# Tuning an antibody against an anti-sigma factor antagonist

The starting design is an antibody Fv resting against a mostly helical face of an anti-sigma factor antagonist from Pseudomonadota. All structures here are computed, and every verdict on binding comes from a predicted interface score rather than a measurement.

Target: MSVSIHTQTQGQIAKIKLKGRFNFSAHREFRDAYTSALTDAQVKSFEIDMQDVDYIDSSALGMLLLLKERADAERKEIQIVRCSPVVLDVFKVANFKNLFKIS

Starting design: VH: EVKLQESGPSLVKPSQTLSLTCSVTGDSVSLDYWSWIRQFPGNRLEYMGFVFHLGYTFYNPSLKSRISITRDTSKNQYYLDLNSVTTEDTAVYYCANGFGDYWGQGTTVTVSS VL: DIELTQSPATLSVTPGNSVSISCRASQSVQLNSEKNALFWYQQKSHESPRLLIKYANQLESGIPSRFSGSGSGTDFTLSINSVETEDLAVYFCQQGLNELWTFGGGTKLEIK

Predicted complex (target, then binder):
């Protein structure tokens, strides 16, 4: 089953929680999850919660990079939080700490 | 508003390479998935593949040995190359974004001697 | 490949009547607990396909409310309530569960 995506805006933060396998099947839903927040002037940052992500591949990395490029154009920050050790290792190999605040 | 426009030859001989260009305006080709879809006589639609950020591609397995989809971000264009065509490749070729909400008008390609 | 079978292949209808078009998938196209990766397109003569319905039941912006979609898993329906003459077209279902999209064979809607 593909990743489940849940969104909530709290104050100036657009929160996106991912559950399951973050792969290509999620690309339309992931774009839909962030699109309105990109142009919402009250939103200053994104928080991508990966606590329940147990798989991530190169297409999902591309989706995160695409969000980064779009958020930069709107001067919005992104942080990725609560990653498992396996996901953190993937991000380390991809040099994601140079692009995202990861905690 | 995103607009896509196909261009290329309308007639290609068997065994040659079919090369098409999609010109994109209203969005950057670096910021989406960009697809090719074709429609055969009799209306059947076939998804050919896409190119995405970082050069990630997907090709329909039925075409994998013959197809290449590439992009040029400086021209805001992406391309289809289909090698070794036969009359079975006669179709209307569409470019579209990866979400299917923007399509070009299509270009008819006939493969004939 | 996930095969999509549409029925019927052709419909004839008098304006004002309602129609339903069926799409059956060879395997589930359920994306997650809330959504199905099933999409409906309209294609008028000499035009490219136009997206009508996303995720089986979500009306695309700008599409008249007489169009609706339903179903889940493997069985899906496009409904057109009170058909208008401008609805003359071929209608396709499309699944996008994975990278390889597949399309139904199309349903031609004819106006009597």
């Amino acid at each position: 089953m593909s990743v489940s995506i849940h969104t909530q805006t709290q104050g100036q933060i657009a929160k996106i929680k991912l559950k399951g396998r973050f792969n290509f099947s999620a690309h339309r839903e992931f774009r839909d999850a962030y699109t309105s927040a990109l142009t919402d002037a009250q939103v200053k940052s994104f928080e991508i919660d990966m606590q329940d992500v147990d798989y991530i591949d190169s297409s999902a990395l591309g989706m995160l990079l695409l969000l980064k490029e779009r958020a930069d154009a709107e001067r919005k920050e992104i942080q990725i939080v609560r990653c498992s050790p396996v996901v953190l290792d993937v991000f380390k190999v991809a040099n994601f700490k140079n692009l995202f605040k990861i905690s | 508003e995103v607009k896509l426009q196909e261009s290329g030859p309308s007639l290609v001989k068997p065994s040659q390479t079919l090369s098409l260009t999609c010109s994109v305006t209203g969005d950057s080709v670096s910021l989406d998935y960009w697809s090719w879809i074709r429609q055969f006589p009799g209306n059947r639609l076939e998804y050919m593949g896409f190119v995405f950020h970082l050069g990630y591609t997907f090709y329909n397995p039925s075409l994998k040995s013959r197809i290449s989809i590439t992009r040029d971000t400086s021209k805001n264009q992406y391309y289809l190359d289909l090698n070794s065509v036969t009359t079975e490749d006669t179709a209307v070729y569409y470019c579209a974004n990866g979400f299917g909400d923007y399509w070009g008008q299509g270009t008819t390609v006939t493969v004939s001697s | 490949d996930i095969e999509l079978t549409q029925s019927p292949a052709t419909l004839s209808v008098t304006p004002g009547n309602s129609v339903s078009i069926s799409c059956r998938a060879s395997q589930s196209v359920q994306l997650n607990s809330e959504k199905n990766a099933l999409f409906w397109y309209q294609q008028k003569s000499h035009e490219s396909p136009r997206l009508l319905i996303k995720y089986a039941n979500q009306l695309e912006s700008g599409i008249p409310s007489r169009f609706s979609g339903s179903g889940s898993g493997t069985d899906f329906t496009l409904s057109i309530n009170s058909v208008e003459t401008e609805d003359l077209a071929v209608y396709f279902c499309q699944q996008g569960l994975n990278e390889l999209w597949t399309f139904g064979g199309g349903t031609k809607l004819e106006i009597k």

Numbering runs sequentially along each chain. Heavy-chain Y33 and F50 meet target F24, heavy-chain F99 lies against target H27, R28 and R31, and heavy-chain CDR-H2 covers target G62 and L65. The light chain reaches target S2, S25, R28 and E29. Each variant is built on the best design so far, the incumbent, and compared with it.

## 1. What does F to Y at heavy-chain position 50 do?

The calculation strongly disfavors it. The original CDR-H2 phenylalanine rests against target F24, whereas the variant has no reliable docked structure. The added hydroxyl may be hard to accommodate at this nonpolar contact.

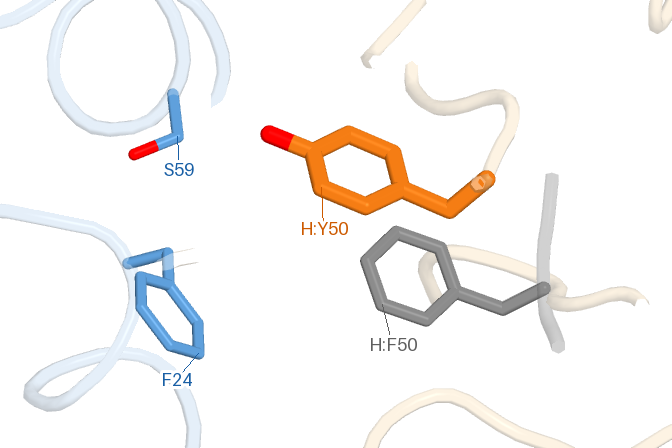
Heavy-chain F50Y near target F24 and S59, with the old side chain gray, the new one orange and target residues blue. Throughout, dashed lines are the polar contacts of just the one model drawn; only those that persist from model to model count as bonds in the text.

## 2. How does L to I at light-chain position 31 fare?

This variant scores below the incumbent. The CDR-L1 leucine touches target S2 and S25 and forms a backbone-to-backbone hydrogen bond with the former. Isoleucine branches closer to the backbone and might disturb that pairing, though its placement is too uncertain to tell.

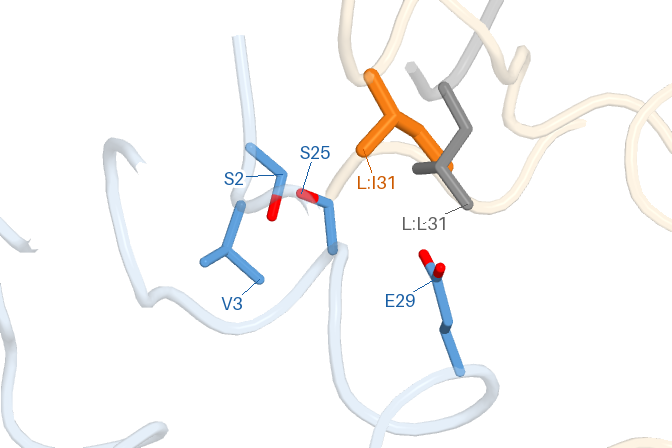
Light-chain L31I with target S2, V3, S25 and E29.

## 3. What follows from L to A at light-chain position 97?

The mutation is predicted to weaken binding greatly. This CDR-L3 residue hydrogen-bonds to target S25 through its backbone, which alanine could also do, yet no dependable binding mode emerges. The leucine side chain may help shape the loop.

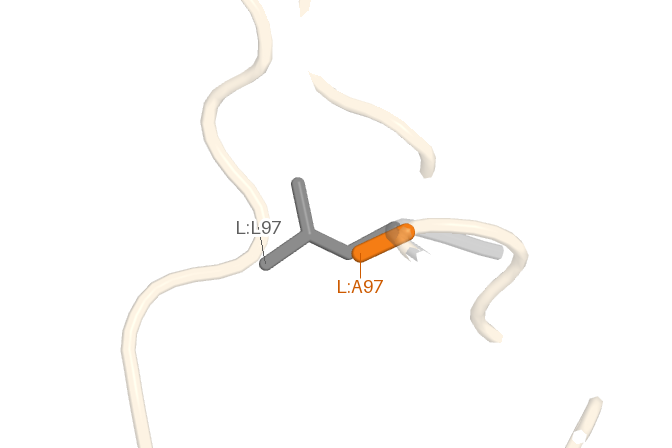
Light-chain L97A, with no target residue close enough to draw.

## 4. What about F to L at heavy-chain position 99, with G to S at 100?

Together they are predicted to be deleterious. In CDR-H3, the phenylalanine spans target H27, R28 and R31, while the glycine only grazes target R28. The variant cannot be placed with confidence. Losing the ring or the glycine's flexibility could be responsible.

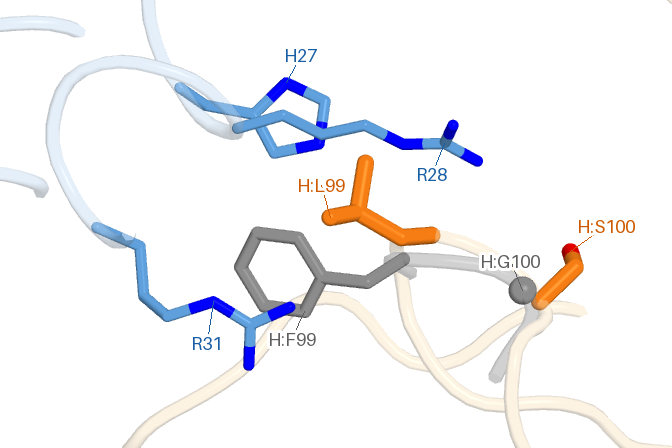
Heavy-chain F99L and G100S, laid onto the earlier design's pose, with target H27, R28 and R31.

## 5. How does F to Y at heavy-chain position 99 compare?

It scores above the incumbent and replaces it. Tyrosine keeps the packing against target H27, R28 and R31, although the backbone hydrogen bond to R28 drops out of this model. Target R28 gains a hydrogen bond from light-chain Q94 and contact with light-chain W101. A ring with a polar tip plausibly suits these polar, positively charged surroundings.

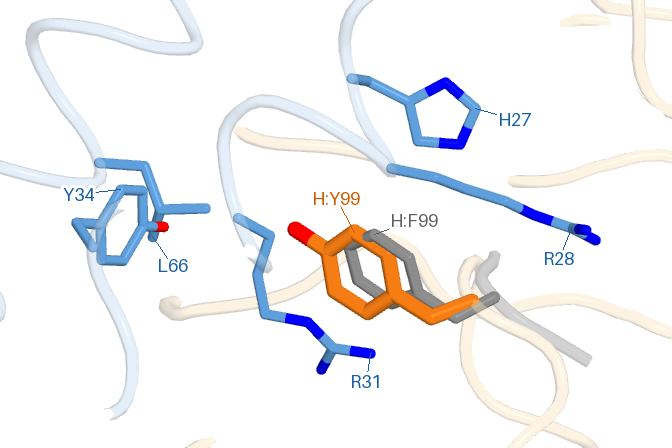
Heavy-chain F99Y among target H27, R28, R31, Y34 and L66.

## 6. What happens with F to L at heavy-chain position 50?

The change is predicted to be neutral, so phenylalanine stays. Leucine still meets target F24, while heavy-chain G98 loses a backbone hydrogen bond to target H27. Taken with the tyrosine variant, this suggests that being nonpolar matters more here than being aromatic.

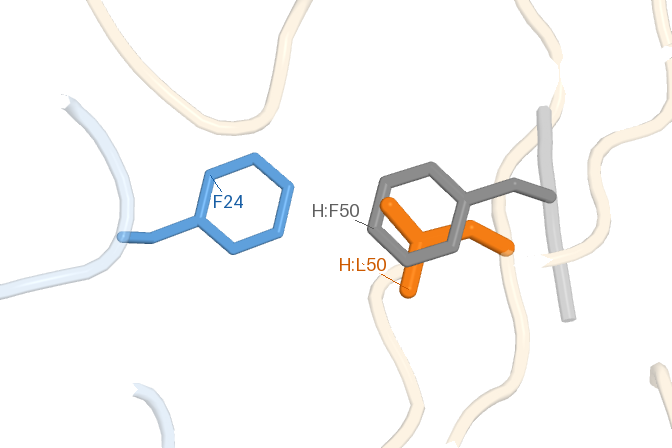
Heavy-chain F50L beside target F24.

## 7. What is the effect of F to Y at heavy-chain position 52?

The calculation favors this variant, which becomes the incumbent. Phenylalanine lies against target G62 and L66. Tyrosine keeps the first contact and hydrogen-bonds to the backbone of target G62 and M63, probably helped by glycine leaving the helix accessible. Heavy-chain D32 gains packing with target L66 and a salt bridge with target R70, while heavy-chain L31 and H53 lose hydrogen bonds to target R70 and E69, respectively.

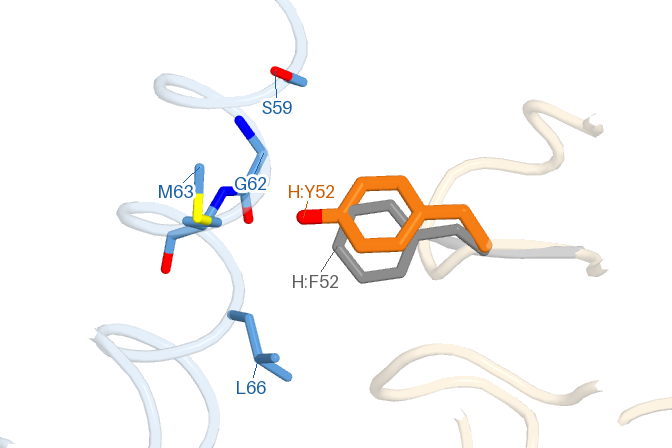
Heavy-chain F52Y with target S59, G62, M63 and L66.

## 8. Where does L to Y at light-chain position 97 lead?

It is predicted to destabilize the complex substantially. The backbone hydrogen bond to target S25 fades to a glancing contact, and despite gains elsewhere, heavy-chain L31 and D32 lose their packing against target L66. With both smaller and larger replacements disfavored, leucine's size may be what suits this loop.

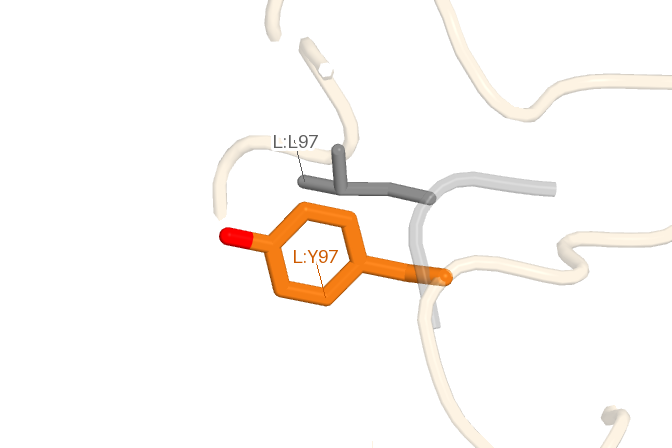
Light-chain L97Y, with no target residue within drawing range.

## 9. What comes of L to S at heavy-chain position 31, with A to S at light-chain position 56?

The pair scores far below the incumbent. The CDR-H1 leucine nestles against target L66, E69 and R70, which serine scarcely reaches. Light-chain position 56 has no consistent target contact either way, and light-chain N98 loses its hydrogen bond to target S25. The missing leucine packing is the likelier cause, but neither mutation is tested alone.

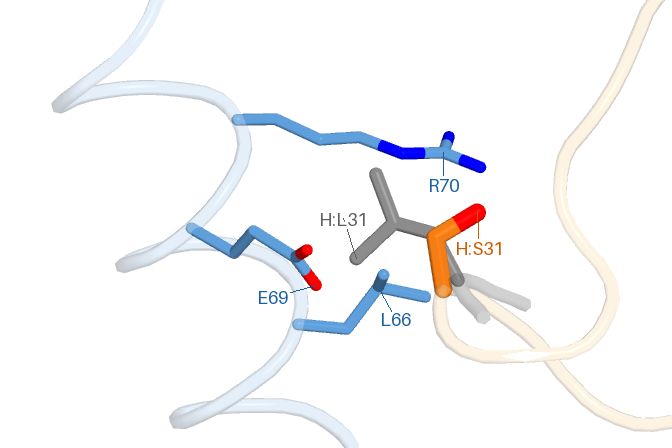
Heavy-chain L31S facing target L66, E69 and R70.

## 10. What does Y to K at heavy-chain position 99 change?

Binding is predicted to weaken sharply. Tyrosine's contacts with target H27, R28 and R31 give way to an unresolved binding mode. Lysine removes the flat ring and brings a positive charge toward two arginines, and both effects probably hurt.

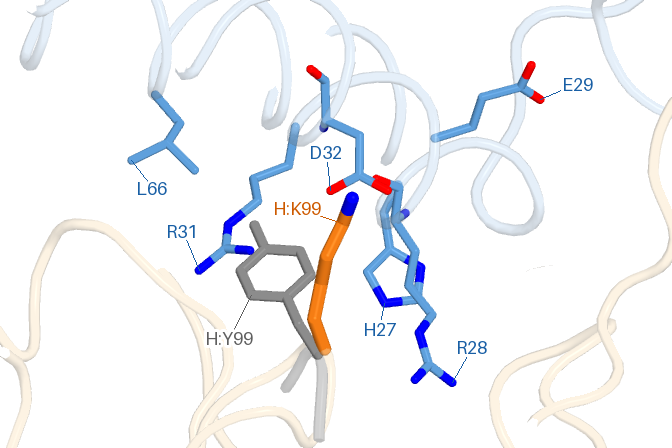
Heavy-chain Y99K, laid onto the earlier design's pose, with target H27, R28, E29, R31, D32 and L66.

## 11. How is H to R at heavy-chain position 53 received?

The calculation disfavors it. Histidine only brushes target G62 and L65, whereas arginine forms a salt bridge with target E69. Other contacts appear too, but heavy-chain Y52 loses its hydrogen bond to the target M63 backbone, and heavy-chain D32 leaves target L66. The rearrangement may cost more than the charge pair returns.

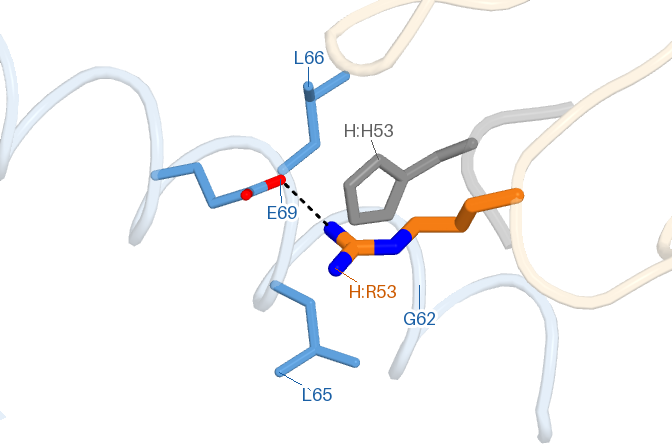
Heavy-chain H53R with target G62, L65, L66 and E69.

## 12. What about S to R at heavy-chain position 30?

This mutation is predicted to be beneficial and is carried forward. The CDR-H1 serine has no lasting target contact, but arginine reaches target E69 and forms a salt bridge. From here, that charge pair apparently comes without disturbing other contacts.

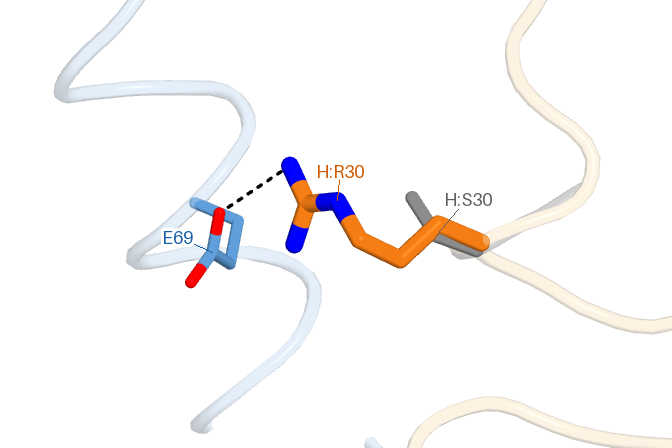
Heavy-chain S30R beside target E69.

## 13. What follows from R to T at heavy-chain position 30?

Threonine scores below the incumbent's arginine. Short and uncharged like the original serine, it loses the salt bridge with target E69, supporting the idea that reach and charge matter here.

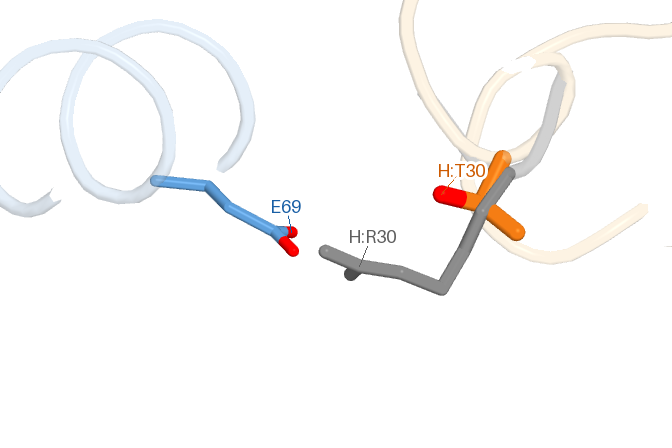
Heavy-chain R30T beside target E69.

## 14. How does A to S at light-chain position 37 fare?

The calculation sees essentially no difference, and alanine remains. Neither side chain at this CDR-L1 position consistently touches the target, which fits the neutral result.

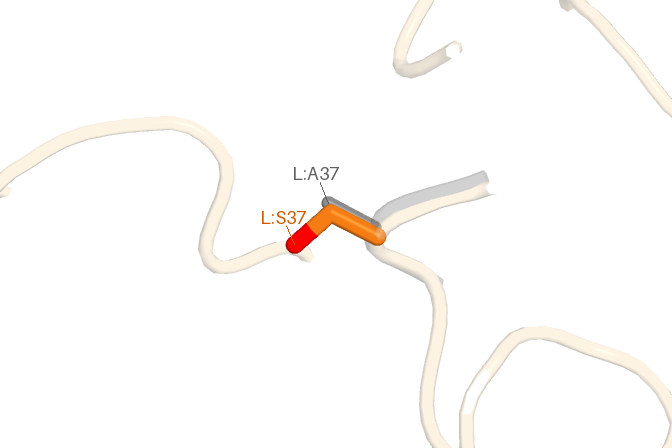
Light-chain A37S, with no target residue near enough to show.

## 15. What do G to D at light-chain position 96 and W to I at 101 do?

They are predicted to strengthen binding greatly, and both are kept. Where the CDR-L3 glycine has no regular contact, aspartate packs against and hydrogen-bonds to target H27 and forms a salt bridge with target R28. Tryptophan's contact with target R28 is exchanged for isoleucine's with target F24. Heavy-chain Y33 gains a hydrogen bond to target H27, while heavy-chain D27 loses its salt bridge with target R70. Both new side chains appear to match their neighbors' chemistry, but their contributions cannot be separated.

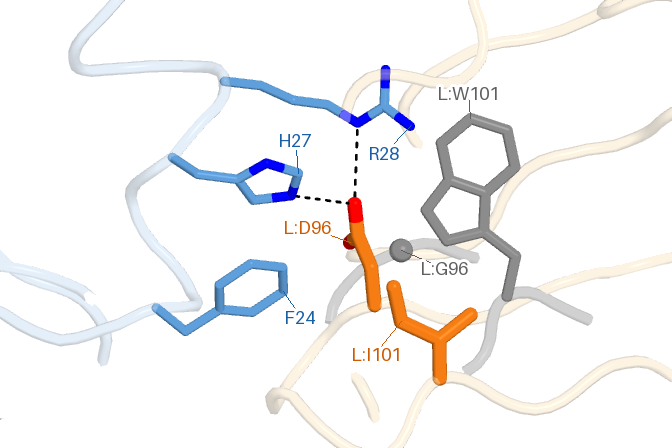
Light-chain G96D and W101I with target F24, H27 and R28.

## What the target wants

The best design combines heavy-chain S30R, F52Y and F99Y with light-chain G96D and W101I. It scores far above the start, with a confidently predicted interface.

Final design: VH: EVKLQESGPSLVKPSQTLSLTCSVTGDSVRLDYWSWIRQFPGNRLEYMGFVYHLGYTFYNPSLKSRISITRDTSKNQYYLDLNSVTTEDTAVYYCANGYGDYWGQGTTVTVSS VL: DIELTQSPATLSVTPGNSVSISCRASQSVQLNSEKNALFWYQQKSHESPRLLIKYANQLESGIPSRFSGSGSGTDFTLSINSVETEDLAVYFCQQDLNELITFGGGTKLEIK

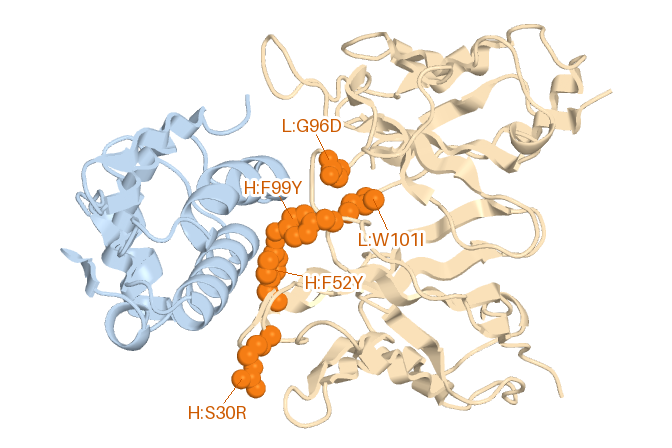
The final complex, with the target pale blue, the antibody pale orange and side chains that differ from the start as orange spheres.

The predictions favor nonpolar side chains around target F24, such as phenylalanine or leucine at heavy-chain position 50. Along target H27, R28 and R31, they favor tyrosine at heavy-chain position 99 and, tested as a pair, light-chain D96 and I101.

On the target helix running through G62 to R70, they favor tyrosine at heavy-chain position 52, probably leucine at heavy-chain 31, and arginine at heavy-chain 30. The final model retains the tyrosine's packing, but shows neither its hydrogen bonds nor the arginine's salt bridge, so those explanations remain tentative.

The predictions argue against tyrosine at heavy-chain position 50, lysine at heavy-chain 99, arginine at heavy-chain 53, and replacing the light-chain leucines at 31 and 97. Across this site, they favor complementary charges placed where the surrounding fit can accommodate them.